Q: What surface of the target does this binder cover?

A: The minibinder lies across a mostly helical surface of the transcriptional regulator MraZ from a Deltaproteobacteria bacterium, where aromatic and aliphatic side chains mix with charged ones. All complexes here are modeled, and the binding outcomes are predictions rather than measurements.

Q: The target sequence is: MTLFRGRFEHVIDSKGRVSVPARFREVLQRHYGSEELVLTLYDSCVVAFPLEEWRQWEERMKDLPLLRRETKKFFRYFFSGAIDSRVDDHGRLLIPASLRLQAHLQKEVLIVGMMRGFEIWDKGLWEEEMARCRETFDEISETVAEWMGF

The starting binder is: SRRAAQEMTVAGLTYEALRQVAAEYGLTPEAEREVLQEFLGALRGGDEELRRQLRELLDEVLESDEARFKMFFIIFSYMGRLAERVLERRRQ

This is the structural model for those sequences.
């Protein structure tokens, strides 16, 4: 089920705050009953999860038996690097400076809905990523199709 | 169709895992591509255990968040090991 949909252009203010799209606030308020979020770094962007979705992630991690040392380091880092946040009364979200630096967030950002959360990308980096990813994705998709049925 | 949706979901998880491994291990574009090529080779027939593990999750991947999560981690862990080998070779 895709609860967060769409792409929205916004700017980060001088204090590191960004307006959250009204539609995303509605999902947080009506579906989750809370505007509390967990922010972390994933790939080259900041990812925001509703607090309840984050708790479900944590619970699933307890049941994963295939974790190697490398995967354990990732998950410890991913969870220990996560920062609690919330949408304020003015509809803005503070993105901590550490996450802004690591995701290379400048001023213009793109907020992208991703099923049960959303991503915050540097707009220029997003455009570069889209130009590059199509070719790679087609190659992956072709191989997956071969594995699935051929 | 259902098969097409499964394909797109698995391809999406694979792409996301690659991007995360590249970020986590600080891979250059060249190293990232090498990791991808080795993974795709394994999926084509180079690693039957990988193929089996992923196939076991395939029927549930559209309906189960847990199945998608498990599949992502299998792929991510595999690529992480490839990334370590690729980085070691490039130091030499």
């Amino acid at each position: 089920m895709t609860l967060f949909r769409g792409r929205f252009e916004h700017v980060i203010d001088s204090k590191g705050r960004v307006s959250v799209p009204a539609r995303f606030r509605e999902v947080l308020q009506r579906h989750y009953g809370s505007e509390e979020l967990v922010l972390t770094l994933y790939d080259s962007c900041v990812v925001a999860f509703p607090l309840e979705e984050w708790r479900q992630w944590e619970e699933r991690m307890k049941d994963l038996p295939l974790l190697r040392r490398e995967t354990k380091k990732f998950f410890r880092y991913f969870f220990s690097g996560a920062i609690d946040s919330r949408v304020d009364d003015h509809g803005r979200l503070l993105i901590p400076a550490s996450l802004r630096l690591q995701a290379h967030l400048q001023k213009e950002v793109l907020i992208v809905g991703m099923m049960r959360g959303f991503e915050i990308w540097d707009k220029g980096l997003w455009e570069e990523e889209m130009a590059r990813c199509r070719e790679t994705f087609d190659e992956i998709s072709e191989t997956v199709a071969e594995w699935m049925g051929f | 169709s259902r098969r097409a949706a499964q394909e797109m979901t698995v391809a999406g998880l694979t792409y996301e895992a690659l991007r995360q491994v590249a970020a986590e291990y600080g891979l250059t574009p060249e190293a990232e591509r090498e990791v991808l090529q080795e993974f795709l080779g394994a999926l084509r027939g180079g690693d039957e255990e990988l193929r089996r593990q992923l196939r076991e999750l395939l029927d549930e991947v559209l309906e189960s968040d847990e199945a998608r999560f498990k599949m992502f981690f299998i792929i991510f862990s595999y690529m992480g090991r490839l990334a370590e080998r690729v980085l070691e070779r490039r130091r030499q």

Edited positions are the binder's, and the residues they touch are the target's. What about A to I at position 11, T to I at 14, R to K at 19 and R to L at 51?

A: The binder's A11 rests on F137 and S141, T14 on I140 and R51 on W147, while R19 forms salt bridges with D43 and E129. The variant is predicted to bind worse, so the starting design stays. No reliable placement emerges, leaving no contacts to explain why.

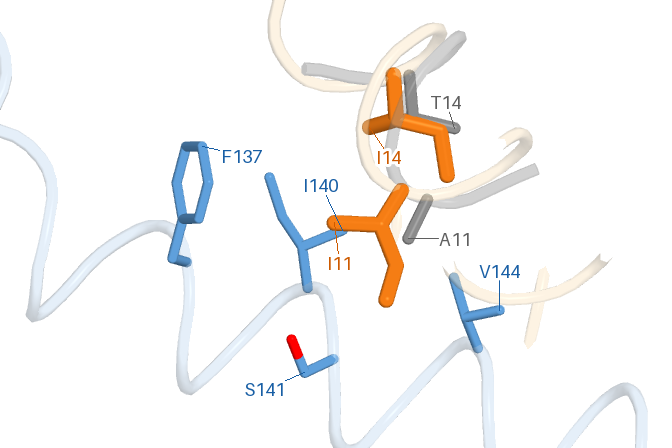
A to I at position 11 and T to I at 14 near target F137 and I140, with old side chains gray, new ones orange and target residues blue. Each close-up shows one of several predicted models, with close polar atoms joined by dashes; the description keeps to bonds found in a majority of the models.

Q: And E to I at position 24 with E to R at 84?

A: E24, in binder helix 1, grazes F74 and Y77; E84, in helix 4, has no steady partner. This variant is superior by the score and becomes the running best. I24 packs against K73, F74 and Y77, and R84 forms a salt bridge with E70 despite lying against positive R69. Either nonpolar packing or charge pairing could account for the gain.

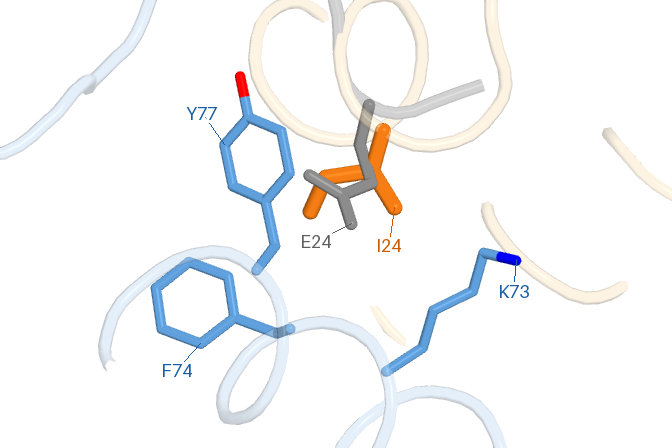
E to I at position 24, beside target K73, F74 and Y77.

Q: What of R to V at position 55 and R to H at 81?

A: R55 lies on W147 and hydrogen-bonds to its backbone; R81 touches E70 near positive R68. Predicted binding is about the same, and neither edit is kept. V55 retains the packing without the bond, while H81 only brushes E70. Reduced repulsion may offset the lost contacts.

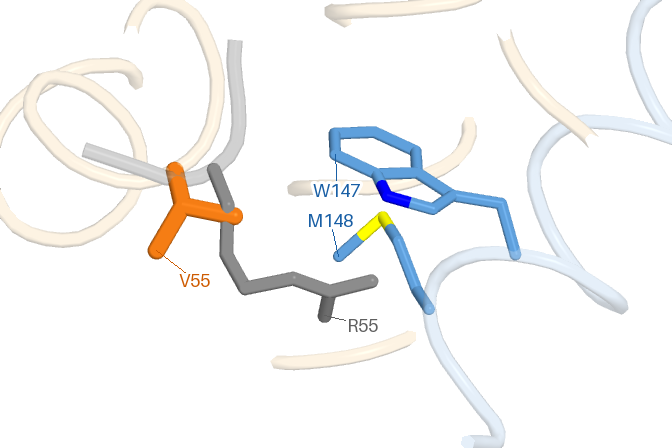
R to V at position 55, beside target W147 and M148.

Q: How about R to K at position 19, A to S at 23, R to S at 51 and F to M at 76?

A: R19 engages D43, E129 and S44, A23 skims D43 and Y77, R51 meets W147, and F76 covers E70 and F74. The variant is inferior by the score. Both serines gain hydrogen bonds, but K19 loses the D43 salt bridge and S44 bond, and M76 loses E70. Those losses plausibly outweigh the gains.

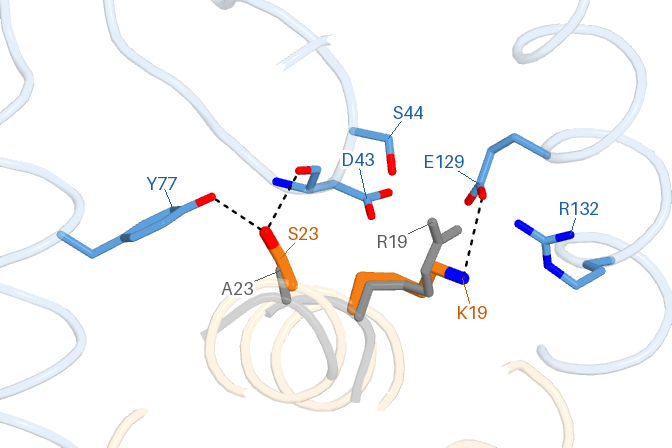
R to K at position 19 and A to S at 23, near target D43 and E129.

Q: What happens with E to S at position 16 and Q to M at 20?

A: E16 hydrogen-bonds to Y42, and Q20 sits against Y42 and F74. The pair is predicted to bind better and carries forward. S16 preserves the bond, while M20 also reaches Y77. Flexible, nonpolar methionine probably suits this aromatic cluster, though the serine may contribute.

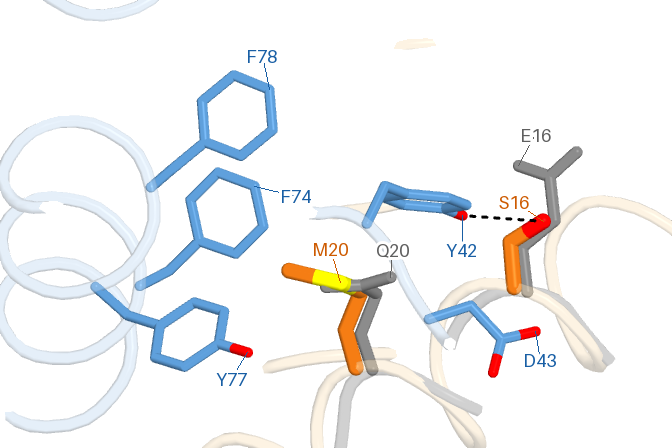
Q to M at position 20 and E to S at 16, near target Y42, F74 and Y77.

Q: And E to V at position 7 with Q to E at 37?

A: E7 contacts A145 and M148, and Q37 hydrogen-bonds to E139. The variant is roughly level by the score, so the running best stands. V7 adds S141, V144 and F150, but E37 loses its acidic partner. The effects may cancel.

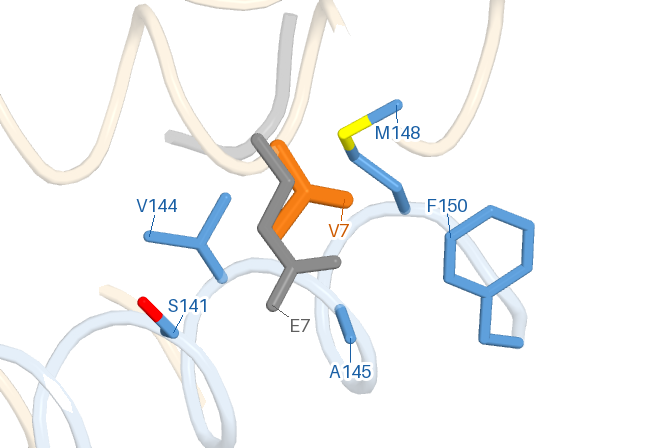
E to V at position 7, among target S141, V144 and F150.

Q: What about E to A at position 7 and M to Q at 20?

A: E7 again starts on A145 and M148, and M20 on Y42, F74 and Y77. This variant is predicted to bind worse. A7 touches M148 and F150; Q20 bonds to the D43 backbone but gives up Y77. Poorer coverage of the aromatic cluster is one possible cause.

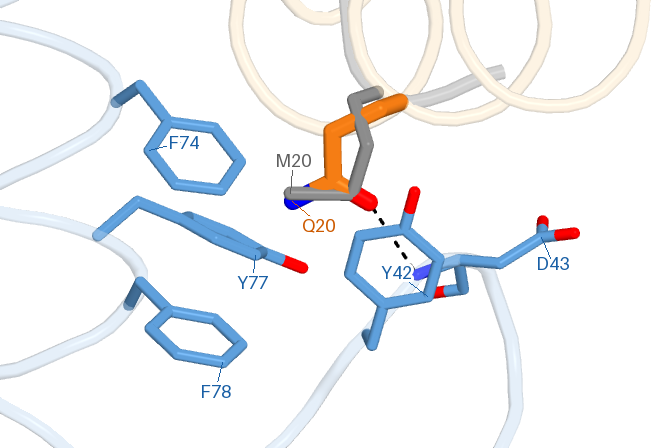
M to Q at position 20, beside target Y42, D43, F74 and Y77.

Q: How do T to K at position 14 and R to G at 55 fare?

A: T14 rests on I140, and R55 on W147. By the score, the result is far inferior. K14 reaches I140 and V144, while G55 scarcely meets W147. Charge against a nonpolar patch is probably costly, and glycine may also loosen binder helix 3.

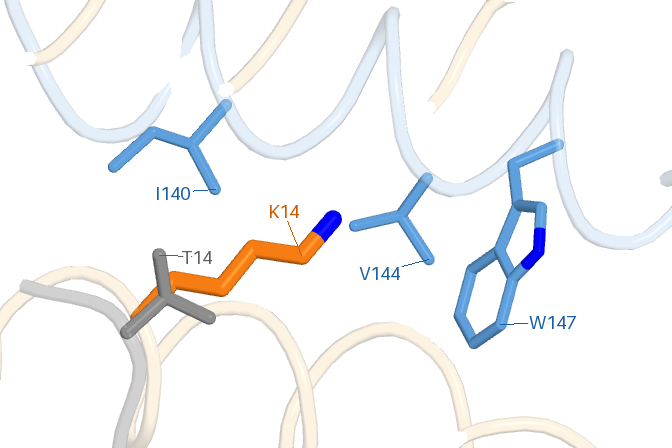
T to K at position 14, near target I140, V144 and W147.

Q: And L to M at position 36 with R to A at 44?

A: In binder helix 2, L36 contacts I140 and R44 hydrogen-bonds to T143. Predicted binding hardly changes, and the running best stays. M36 still covers I140, while A44 loses the bond, which seems dispensable here.

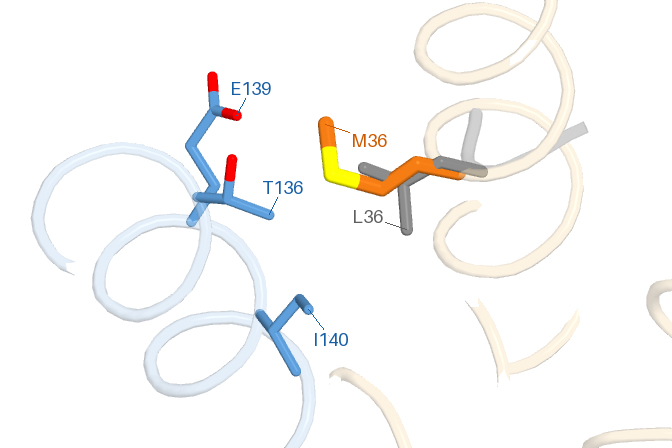
L to M at position 36, beside target I140.

Q: What of R to I at position 3, R to L at 19, A to L at 23 and E to I at 66?

A: R3 lies on M148 and F150, R19 pairs with D43, A23 grazes Y77, and E66 grazes R60. The combination is predicted to bind worse. L23 gains packing against L41 and Y77, but I3 nearly loses contact and L19 cannot form a salt bridge. Either missing arginine could matter.

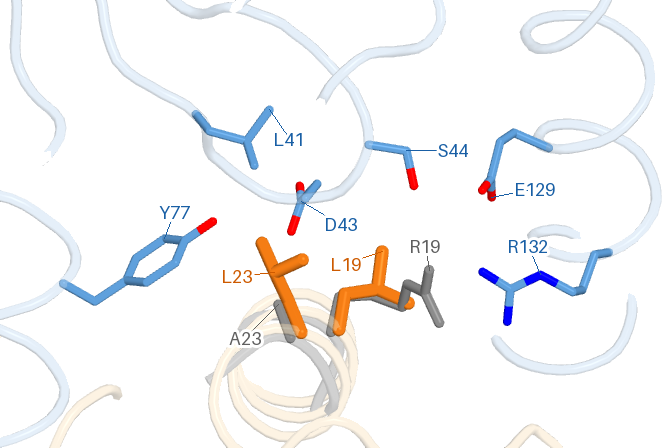
R to L at position 19 and A to L at 23, near target L41, D43 and Y77.

Q: How about V to I at position 10 and L to Y at 43?

A: Both old residues touch V144 and W147, and L43 also meets T143. The score is essentially unchanged, so neither edit is adopted. The larger side chains keep the same partners, suggesting that extra bulk is tolerated but adds little.

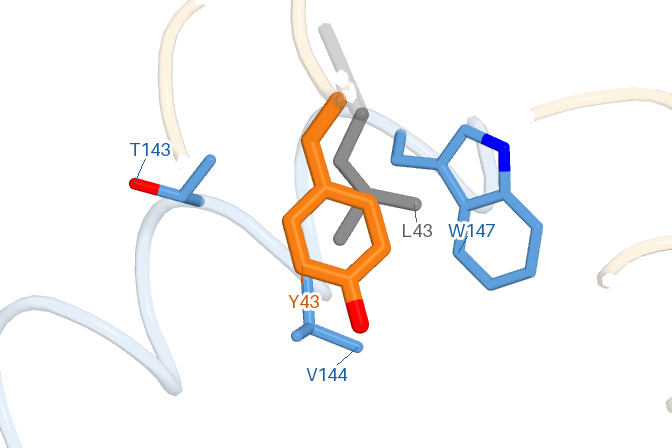
L to Y at position 43, beside target T143, V144 and W147.

Q: And R to S at position 19 with R to Y at 33?

A: These arginines form salt bridges with D43 and E139, respectively. The variant comes out inferior by the score. S19 still touches D43 and Y33 skims E139, but both bridges vanish, probably leaving the acidic surface less well matched.

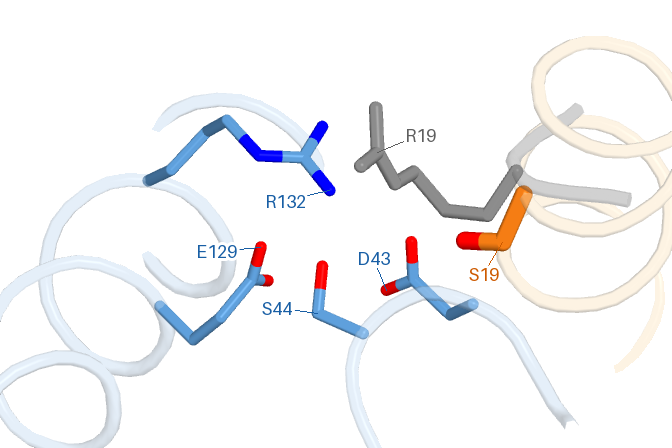
R to S at position 19, near target D43 and E129.

Q: What happens with E to V at position 7, A to R at 23, F to L at 69 and Q to R at 92?

A: E7 contacts A145 and M148, A23 brushes Y77, F69 lies on W57 and R60, and Q92 has no steady partner. This variant is predicted to bind better, and all four edits enter the running best. V7 adds S141, V144 and F150, R23 bonds to the D43 backbone, L69 adds L64, and R92 remains free. Broader packing and the new bond may share the credit.

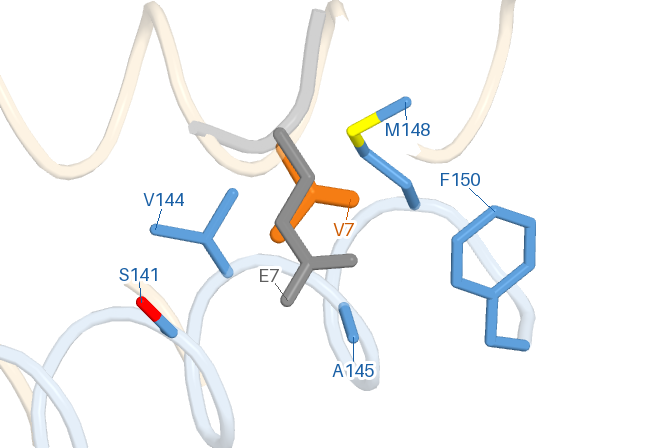
E to V at position 7, among target V144, A145, M148 and F150.

Q: What about L to K at position 18, R to M at 19, L to S at 40 and F to L at 76?

A: L18 skims T136, R19 pairs with D43 and E129, L40 covers E139 and T143, and F76 covers E70 and F74. The variant is predicted to bind far worse. K18 settles against T136, but M19 has no salt bridges, S40 retains only T143, and L76 hardly reaches F74. The losses probably add up.

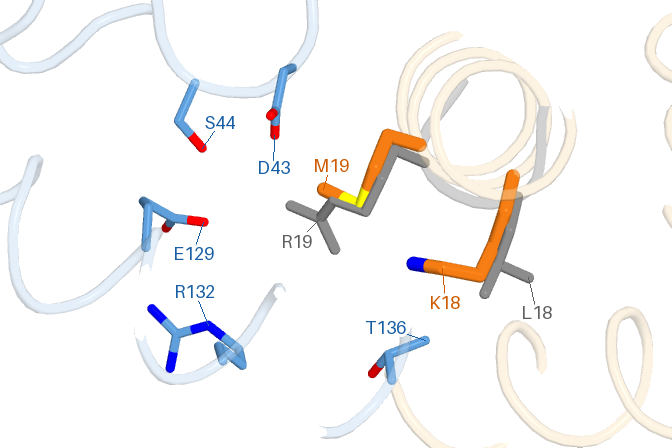
R to M at position 19 and L to K at 18, near target D43, E129 and T136.

Q: And I to N at position 24, L to H at 40, L to K at 54 and E to N at 66?

A: I24 sits on K73, F74 and Y77, L40 on E139 and T143, and L54 on W147; E66 brushes R60. This set is far inferior by the score. H40 gains a bond to T143, but N24 merely grazes Y77, and K54 puts charge beside W147. Replacing nonpolar packing with polar groups is the likely problem.

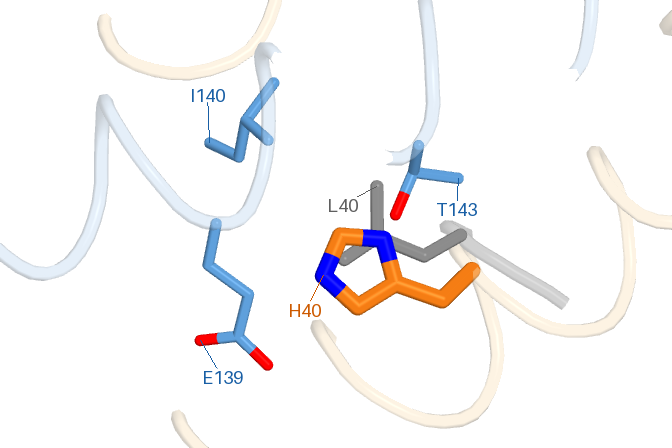
L to H at position 40, beside target E139, I140 and T143.

Q: How about M to R at position 8, R to T at 19, M to Q at 20 and Q to R at 37?

A: M8 touches F137, R19 bridges D43 and E129, M20 covers the aromatic cluster, and Q37 bonds to E139. Predicted binding is much worse. R8 and T19 make only glancing contacts, Q20 loses Y77, and R37 finds no steady partner. Lost packing and lost polar bonds may both contribute.

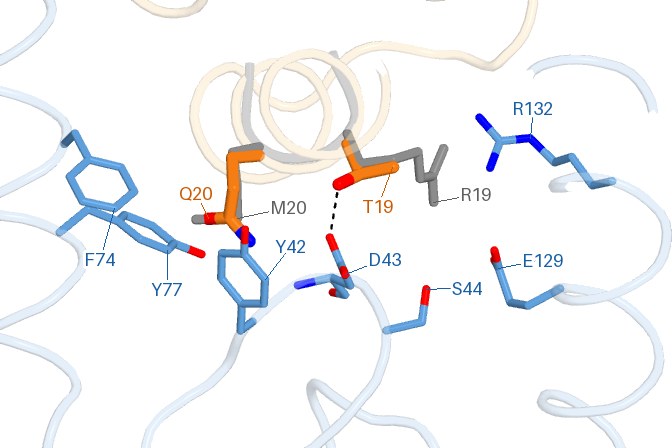
M to Q at position 20 and R to T at 19, near target D43, Y77 and E129.

Q: What of L to R at position 43, L to M at 69, F to A at 73 and R to M at 81?

A: L43 meets V144 and W147, and L69 meets W57, R60 and L64. F73 nestles among L64, T71, F74 and F75, while R81 sits near R68. The score makes this variant markedly inferior. R43 disengages, M69 trades L64 for M61, M81 grazes E70, and A73 has only a backbone bond to T71. Removing the ring and the leucine at 43 probably leaves nonpolar surface uncovered.

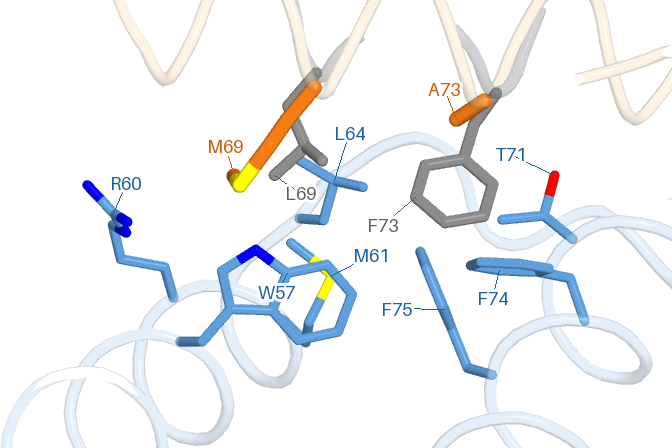
L to M at position 69 and F to A at 73, near target W57, L64 and F75.

Q: And Q to Y at position 37 with S to Q at 77?

A: Q37 hydrogen-bonds to E139, and S77 touches E70. The variant is predicted to bind about equally well and is not kept. Y37 preserves the bond, and Q77 adds contact with R68 and a bond to T71. Losing the salt bridge from binder E32 to target R132 may offset this.

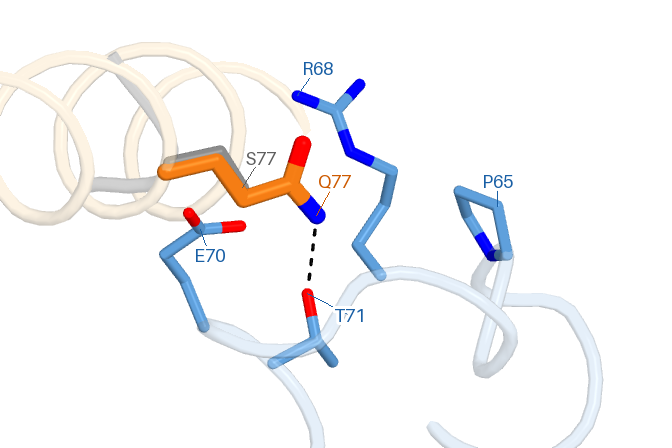
S to Q at position 77, beside target R68, E70 and T71.

Q: Which design is best overall?

A: It carries V7, S16, M20, R23, I24, L69, R84 and R92, and is predicted to bind far better than the start, with a confidently modeled interface. Its sequence is: SRRAAQVMTVAGLTYSALRMVARIYGLTPEAEREVLQEFLGALRGGDEELRRQLRELLDEVLESDEARLKMFFIIFSYMGRLARRVLERRRR

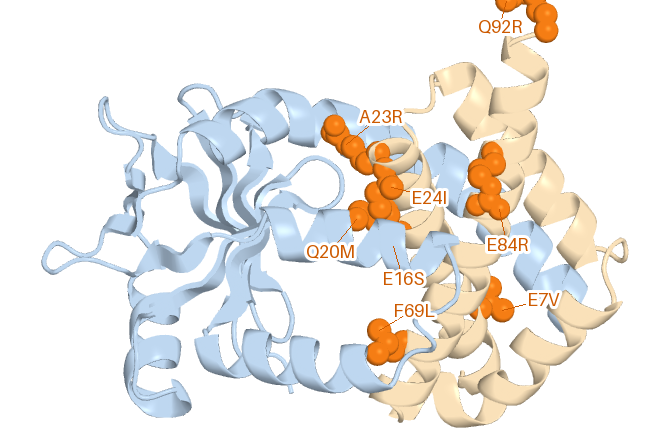
The final complex, with the target pale blue, the binder pale orange and side chains that differ from the start as orange spheres.

Q: What does this target want from a binder?

A: The predictions favor nonpolar coverage of two regions. Binder V7, M8, L43, L54 and L58 cover the target stretch from F137 to F150. Binder M20 and I24 meet the aromatic cluster around target F74 and Y77, with binder F76, F73 and L69 extending that coverage toward target L64 and W57.

Around this packing, they favor binder arginines: R19 facing target D43 and E129, R23 at the D43 backbone, and R84 facing E70. Every variant replacing R19 is inferior by the score, even with lysine, although each includes other edits. Binder position 10 tolerates isoleucine, 36 methionine and 43 tyrosine.

Because the edits come in groups, individual preferences remain inferences. With that caution, the predictions argue against charge at binder positions 14, 43 and 54, polar replacements at 20 and 24, glycine at 55, and removing the rings at 73 and 76.